Researcher: A tryptophan sits beside an aspartate in a loop of our target, thioredoxin reductase from Flavobacteriaceae. The target sequence is: MNTIDLYGADWCPDCQRAKAYLKENNIDFNFVDVDLDKEATAKVEDINKGKRIIPTIIINEKPYTNPDNSVLASVLGINEQGRVILYGADWCPDCQRAKVFTR

The binder is an antibody Fv with heavy (HC) and light (LC) variable domains, starting as: VH: QVQLVQSGAEVKKPGSSVKVSCKASGGSFSNYAMSWVRQAPGQGLEWMGGIFPVTGRTNYAQKFQGRVTITADESTSTAYMELSSLRSEDTAVYYCARLDKKTRALDFWGQGTLVTVSS VL: DIVMTQSPDSLAVSLGERATINCKSSQSLRDLFYEKDVLAWYQQKPGQPPKLLIYWASTRASGVPDRFSGSGSGTDFTLTISSLQAEDVAVYYCQQHLSEDATFGQGTKVEIK

Backbone model:
Amino acid sequence: MNTIDLYGADWCPDCQRAKAYLKENNIDFNFVDVDLDKEATAKVEDINKGKRIIPTIIINEKPYTNPDNSVLASVLGINEQGRVILYGADWCPDCQRAKVFTR
Amino acid sequence: QVQLVQSGAEVKKPGSSVKVSCKASGGSFSNYAMSWVRQAPGQGLEWMGGIFPVTGRTNYAQKFQGRVTITADESTSTAYMELSSLRSEDTAVYYCARLDKKTRALDFWGQGTLVTVSS
Amino acid sequence: DIVMTQSPDSLAVSLGERATINCKSSQSLRDLFYEKDVLAWYQQKPGQPPKLLIYWASTRASGVPDRFSGSGSGTDFTLTISSLQAEDVAVYYCQQHLSEDATFGQGTKVEIK
């Protein structure tokens, strides 16, 4: 099992995105609120060369600074089969595959 | 049980500064932020900013950036709001209010501090 | 900035009748992780500080009578007082705190007709 500590804050959009992605994929994690914990803030700053960059997510003792969802999927082995990809892009979220779309 | 007690009313001249205190009692200091909200006479509520006392991290509304300084002393459970370069438009009641991280709402409010700015 | 707009600005309701206050945000207030809207309602009686009534759009705060209810989602929210009492004369404010920069609606004054 993966050990996941997410250092972040409730108001941070990137934190909200990362937390939602993990939940959507049924991945448990420990949320550490850096606004309520001096030691957590110090740890994030130490990892990020003195900067408070959130989310900082520690996965199996390895830190990832503000990883996007594709990095999370790769590191955690999240299977994204079944997602519809049109022209290898996500430019049409409501688009259904049509017979003539491929050109 | 949770109480927020603010310092008394003040009369200030334009161009001066005011510092209002807010002492918290009866609750955990480590699980909340302190927000400051003002209300001009006959007007609505206006959020000014807040502080997380444990870490000292602040955030200010854009309108007040550069004029407001919010601080906290965790050992005395007291937060402070200082507003500089006062103008007559800053005449208002200033409230502190506790942000509960679980509800993300202002669950307890101080009694308010009237600051009057007049020549 | 998330702008909060209330309607109406004032409302006169007979004792025992329903009062309805609307609040609209300029963008969704949905917290994607909690799957709830970060919207609160406050009551401010004359000469008093505000008091929290509703948080997460629809959850009553401790000690708030059940005649107060919150509803709505996304950008459109409603505070309902099912049977107005004399002590409910106040100004009511909605507030978002999805972002760190909280914002209030302009307020709705409720009076007895």

Modeller: All structures and binding changes here come from computation, not laboratory measurement. Numbering is sequential along each chain, and residues without HC or LC are the target's. Initially, HC faces the acidic stretch from Asp33 to Asp37, while LC meets Trp11 and the helix carrying Lys19 and Lys23.

Researcher: Are HC R104K, LC F33I and LC L98F together expected to increase affinity?

Modeller: No change is expected, so the starting design stays. HC Lys104 keeps Asp10 and adds Trp11, while LC Ile33 keeps Lys19 but no longer packs against Lys23 or Phe29. LC position 98 remains peripheral. Gains and losses may cancel.

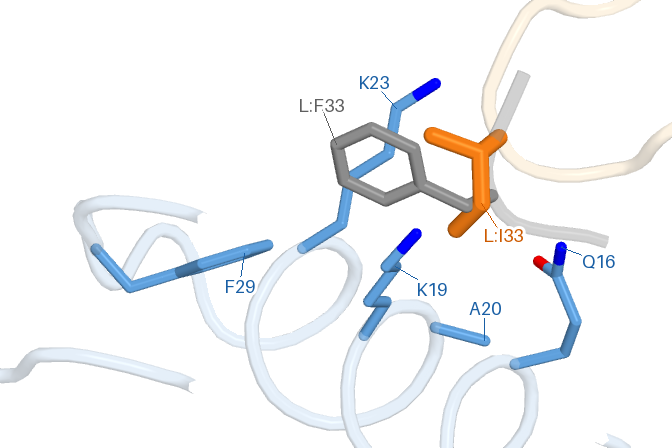
LC F33I near target Lys19, Lys23 and Phe29, with the old side chain gray, the new orange and target residues blue. Only one of the repeated predictions is pictured each time, with dashes for its possible hydrogen bonds; a bond that most other predictions lack is treated as absent in the text.

Researcher: Is LC D31L bad news for binding?

Modeller: Yes, it is predicted to be. In CDR-L1, aspartate grazes Asp10 and Gln16, whereas leucine rests against Gln16. HC Arg57 also loses its packing with target Arg52. This polar spot may suit a hydrocarbon poorly.

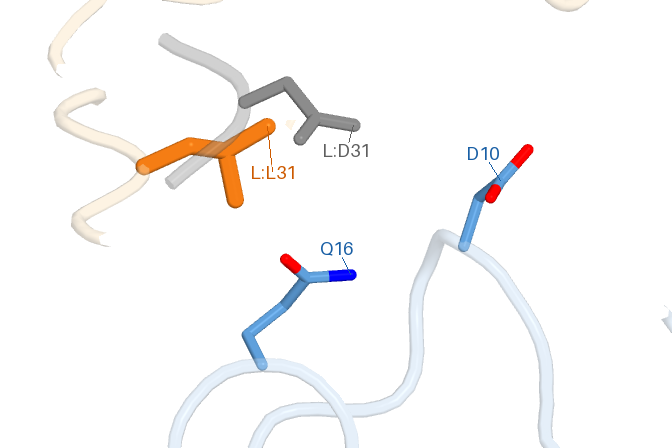
LC D31L beside target Asp10 and Gln16.

Researcher: True or false: HC N31T, HC R104G and LC L32Y would outperform the best design so far.

Modeller: False, they are predicted to underperform. Glycine removes the CDR-H3 arginine's contact with Asp10, a plausible cause, though not isolated. The other two positions only skim the target.

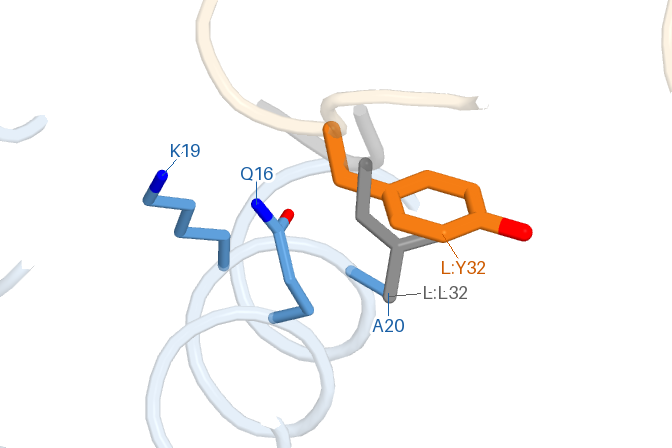
LC L32Y near target Gln16, Lys19 and Ala20, with the old binder overlaid on the new pose.

Researcher: Where does HC F52Y land relative to the best design so far?

Modeller: Above it in predicted binding, so it carries forward. In CDR-H2, phenylalanine packs against Asp35, and tyrosine reaches Leu36 too. A ring with a polar tip probably suits this mixed acidic and hydrophobic surface.

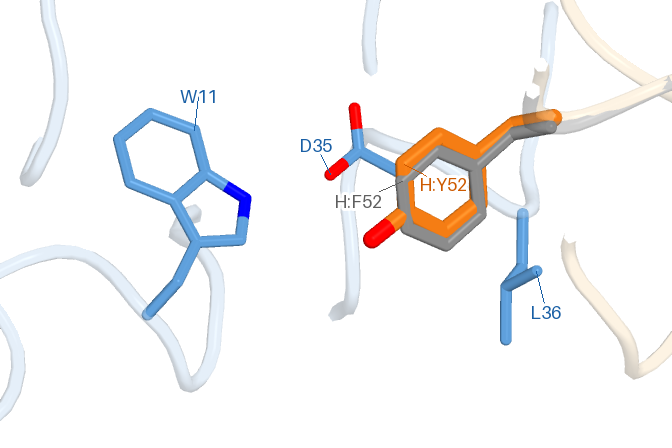
HC F52Y with target Trp11, Asp35 and Leu36.

Researcher: Should HC Y52R with HC R57Y increase affinity?

Modeller: No, a decrease is expected. HC Arg52 takes over the salt bridge to Asp35 but misses Leu36, and HC Tyr57 lies against Trp11 instead. HC Thr55 also loses its hydrogen bond to the Asp35 backbone. Relocating the charge apparently doesn't repay those losses.

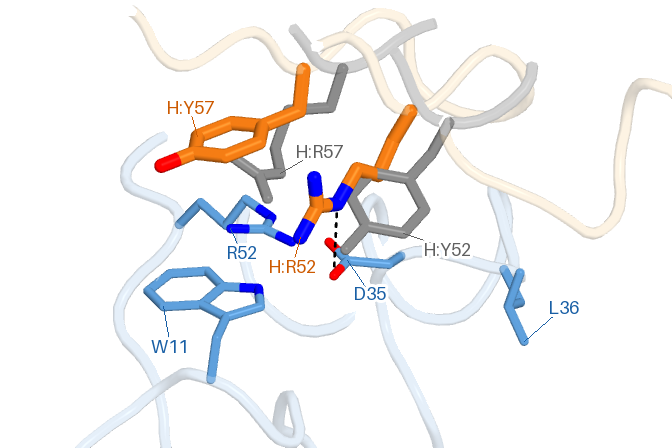
HC R57Y and Y52R with target Trp11, Asp35, Leu36 and Arg52.

Researcher: Are HC Y52D, LC Y34V and LC E100K bad news?

Modeller: Yes, very bad in the prediction, and the binder cannot be placed reliably. Aspartate replacing the ring might repel Asp35, and LC Glu100 had rested on Trp11, but the new contacts are unknown.

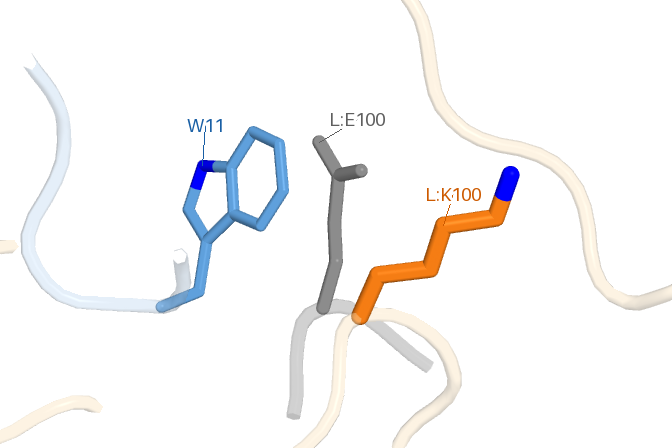
LC E100K near target Trp11, with the variant overlaid on the earlier design's pose.

Researcher: True or false: HC S30N, HC V54A and LC F33Y would beat the best design so far.

Modeller: True, as modelled, and all three are kept. LC Tyr33 retains phenylalanine's packing against Lys19, Lys23 and Phe29, and its backbone hydrogen bond to Lys23. HC Ala54 still meets Leu36, which HC Asn30 only brushes. These unchanged contacts don't explain the gain.

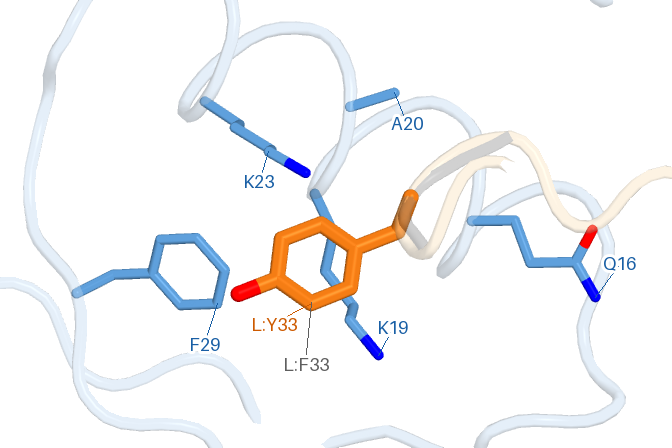
LC F33Y near target Lys19, Lys23 and Phe29, with the old binder overlaid on the new pose.

Researcher: Where does the next step, HC L99Y with LC Y34E, land?

Modeller: Higher in predicted binding, so both carry forward. HC Tyr99 hydrogen-bonds to Asp10, where leucine had no lasting contact, and HC Lys101 gains packing on Asp10 and a salt bridge to Asp35. LC Glu34 gives up faint contacts with Asp10 and Lys19. Better pairing with the aspartates may help, but neither mutation is isolated.

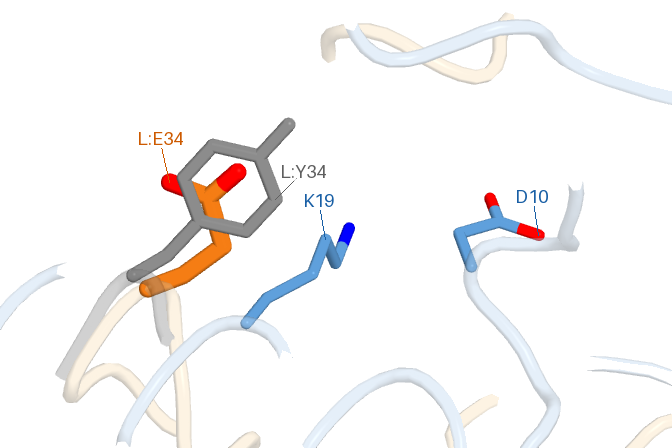
LC Y34E near target Asp10 and Lys19.

Researcher: Is HC R57H expected to increase affinity?

Modeller: No change is expected, so arginine stays. Histidine gives up the Asp35 salt bridge but replaces a like-charge encounter with target Arg52 by a hydrogen bond, perhaps an even trade. LC Glu35 also loses its bridge to Lys23.

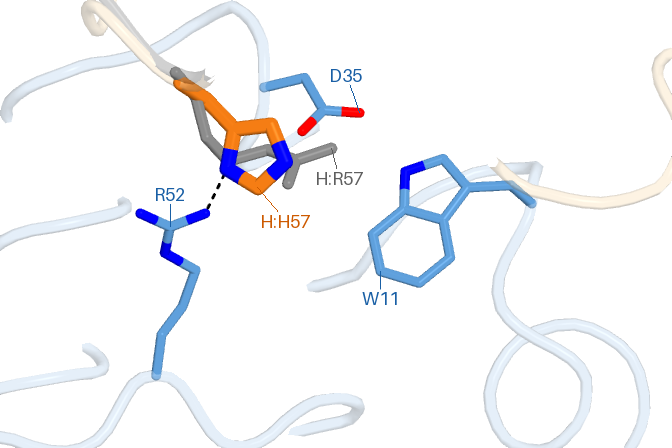
HC R57H with target Trp11, Asp35 and Arg52.

Researcher: Do HC N31D, Y32V and Y52L spell trouble for binding?

Modeller: Yes, a large loss is predicted. HC Leu52 keeps Asp35 but loses Leu36, while both CDR-H1 positions remain marginal. HC Lys101 lets go of Asp35, and HC Arg104 loses its hydrogen bond to the Asp10 backbone. Removing two rings may unsettle neighbouring loops.

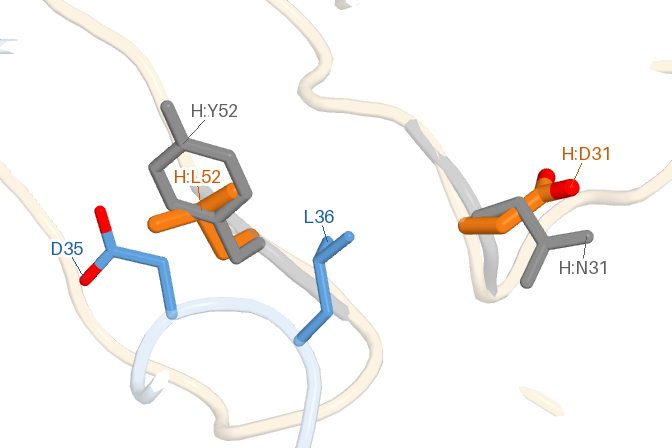
HC Y52L and N31D near target Asp35 and Leu36.

Researcher: True or false: HC T55R, LC D31T and LC Y33Q would outperform the best design so far.

Modeller: False, they are predicted to fall far short, with no trustworthy bound structure. HC Thr55 had nestled against Asp35 through Lys38, where arginine may be too bulky. The LC residues had packed against the helix, so blame can't be assigned.

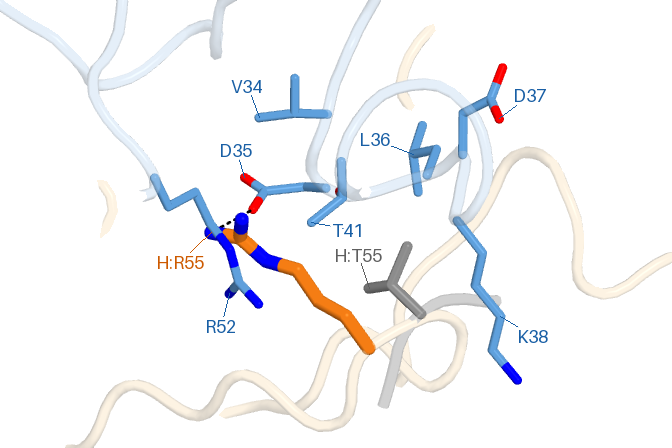
HC T55R beside target Asp35, Leu36, Asp37 and Lys38.

Researcher: Where does HC R57H with LC R30F land?

Modeller: On par in the prediction, so neither is kept. Histidine repeats its trade, while LC Phe30 loses arginine's faint touch on Gln16 and finds no steady partner.

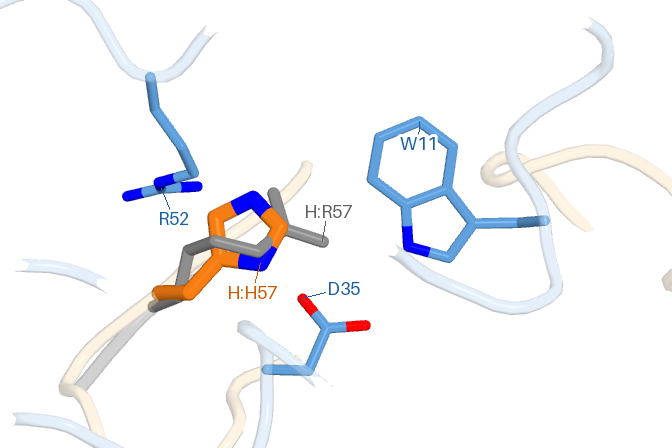
HC R57H near target Trp11, Asp35 and Arg52.

Researcher: Should LC S99G with LC D101N raise affinity?

Modeller: No change is expected. In CDR-L3, position 99 only grazes Trp11 either way, and position 101 makes no lasting contact, so probably little is at stake.

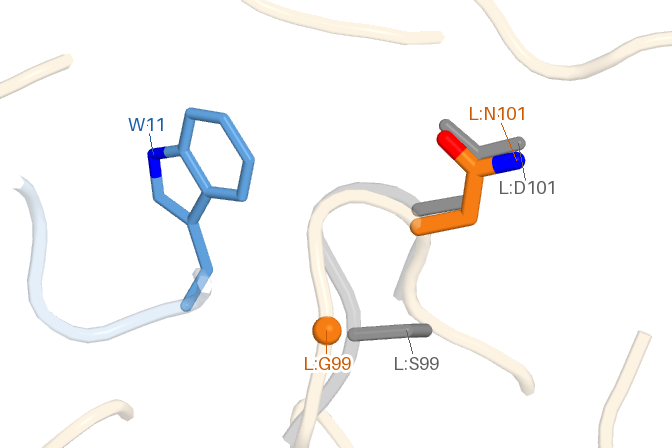
LC S99G and D101N near target Trp11.

Researcher: Is HC Y52R alone bad news?

Modeller: Yes, binding is predicted to weaken. Arginine bridges to Asp35 but loses Leu36, while HC Arg57 loses its own bridge and HC Lys101 no longer packs on Asp10 or Asp33. The new charge seems to compete for an aspartate that already has partners.

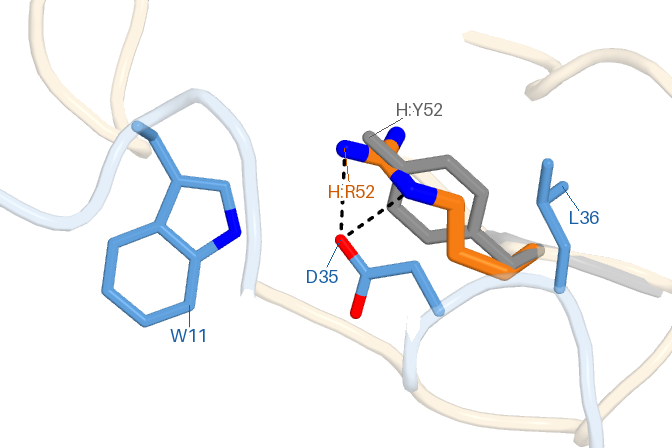
HC Y52R with target Trp11, Asp35 and Leu36.

Researcher: True or false: HC T103I with LC S99G would beat the best design so far.

Modeller: False, a tie is predicted. Neither threonine nor isoleucine engages the target from this CDR-H3 position, and glycine again skims Trp11. HC Lys101 loses packing on Asp10 without evident cost.

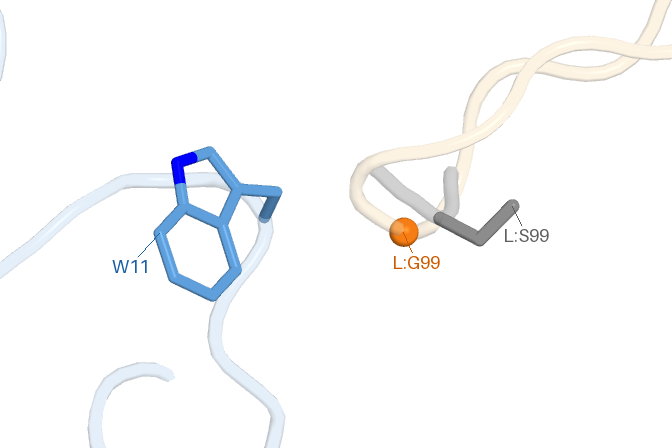
LC S99G near target Trp11.

Researcher: Where do HC N31K, HC R57H and LC S99G land?

Modeller: Level in predicted binding. Histidine now hydrogen-bonds to Asp35 and target Arg52 and reaches Thr41, perhaps offsetting the lost salt bridge. The other two positions remain at the fringe.

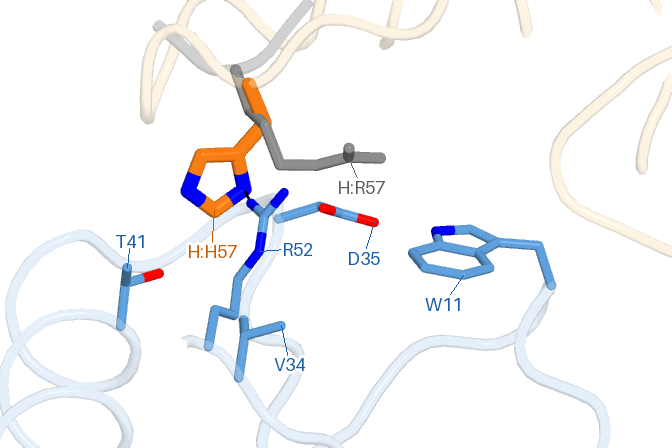
HC R57H with target Asp35, Thr41 and Arg52.

Researcher: Are HC R57H, HC K101V and LC L32I expected to increase affinity?

Modeller: No change is expected. Valine keeps only Leu36, surrendering lysine's salt bridges to Asp10, Asp33 and Asp35. Histidine again bonds to Asp35 and target Arg52, and LC Ile32 adds Ala20 but loses a backbone hydrogen bond to Gln16. The contacts don't readily explain why losing so many bridges is tolerated.

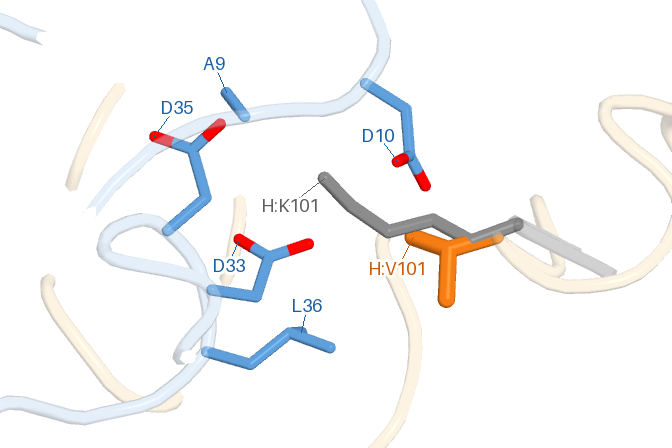
HC K101V with target Asp10, Asp33, Asp35 and Leu36.

Researcher: Which design is best overall?

Modeller: The one carrying HC S30N, F52Y, V54A and L99Y with LC F33Y and Y34E. It is predicted to bind far better than the start, with a confidently modelled interface. Its sequence is: VH: QVQLVQSGAEVKKPGSSVKVSCKASGGSFNNYAMSWVRQAPGQGLEWMGGIYPATGRTNYAQKFQGRVTITADESTSTAYMELSSLRSEDTAVYYCARYDKKTRALDFWGQGTLVTVSS VL: DIVMTQSPDSLAVSLGERATINCKSSQSLRDLYEEKDVLAWYQQKPGQPPKLLIYWASTRASGVPDRFSGSGSGTDFTLTISSLQAEDVAVYYCQQHLSEDATFGQGTKVEIK

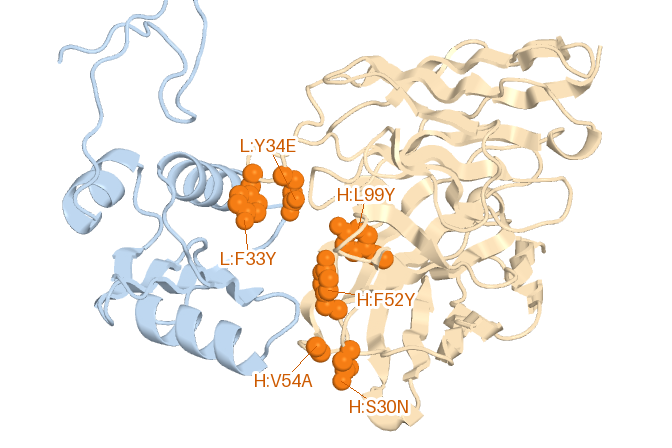
The final complex, with the target pale blue, the binder pale orange and side chains differing from the start as orange spheres.

Researcher: What does this target want from a binder?

Modeller: The predictions favor tyrosine at HC 52, spanning Asp35 and Leu36, with small residues at HC 54 and 55 against that loop. They favor hydrogen-bonding or basic partners for the aspartates: HC Tyr99 and Arg104 at Asp10, and arginine or histidine at HC 57. HC Lys101 bridges three aspartates, yet appears replaceable in one combination. On the helix side, they favor LC Tyr33 across Lys19 and Lys23, though isoleucine ties in an early combination, with LC Glu35 pairing with Lys23. LC Glu100 covers Trp11.

They disfavor arginine at HC 52 and leucine at LC 31. Less certainly, since other mutations came along, they disfavor aspartate or leucine at HC 52, arginine at HC 55 and glycine at HC 104.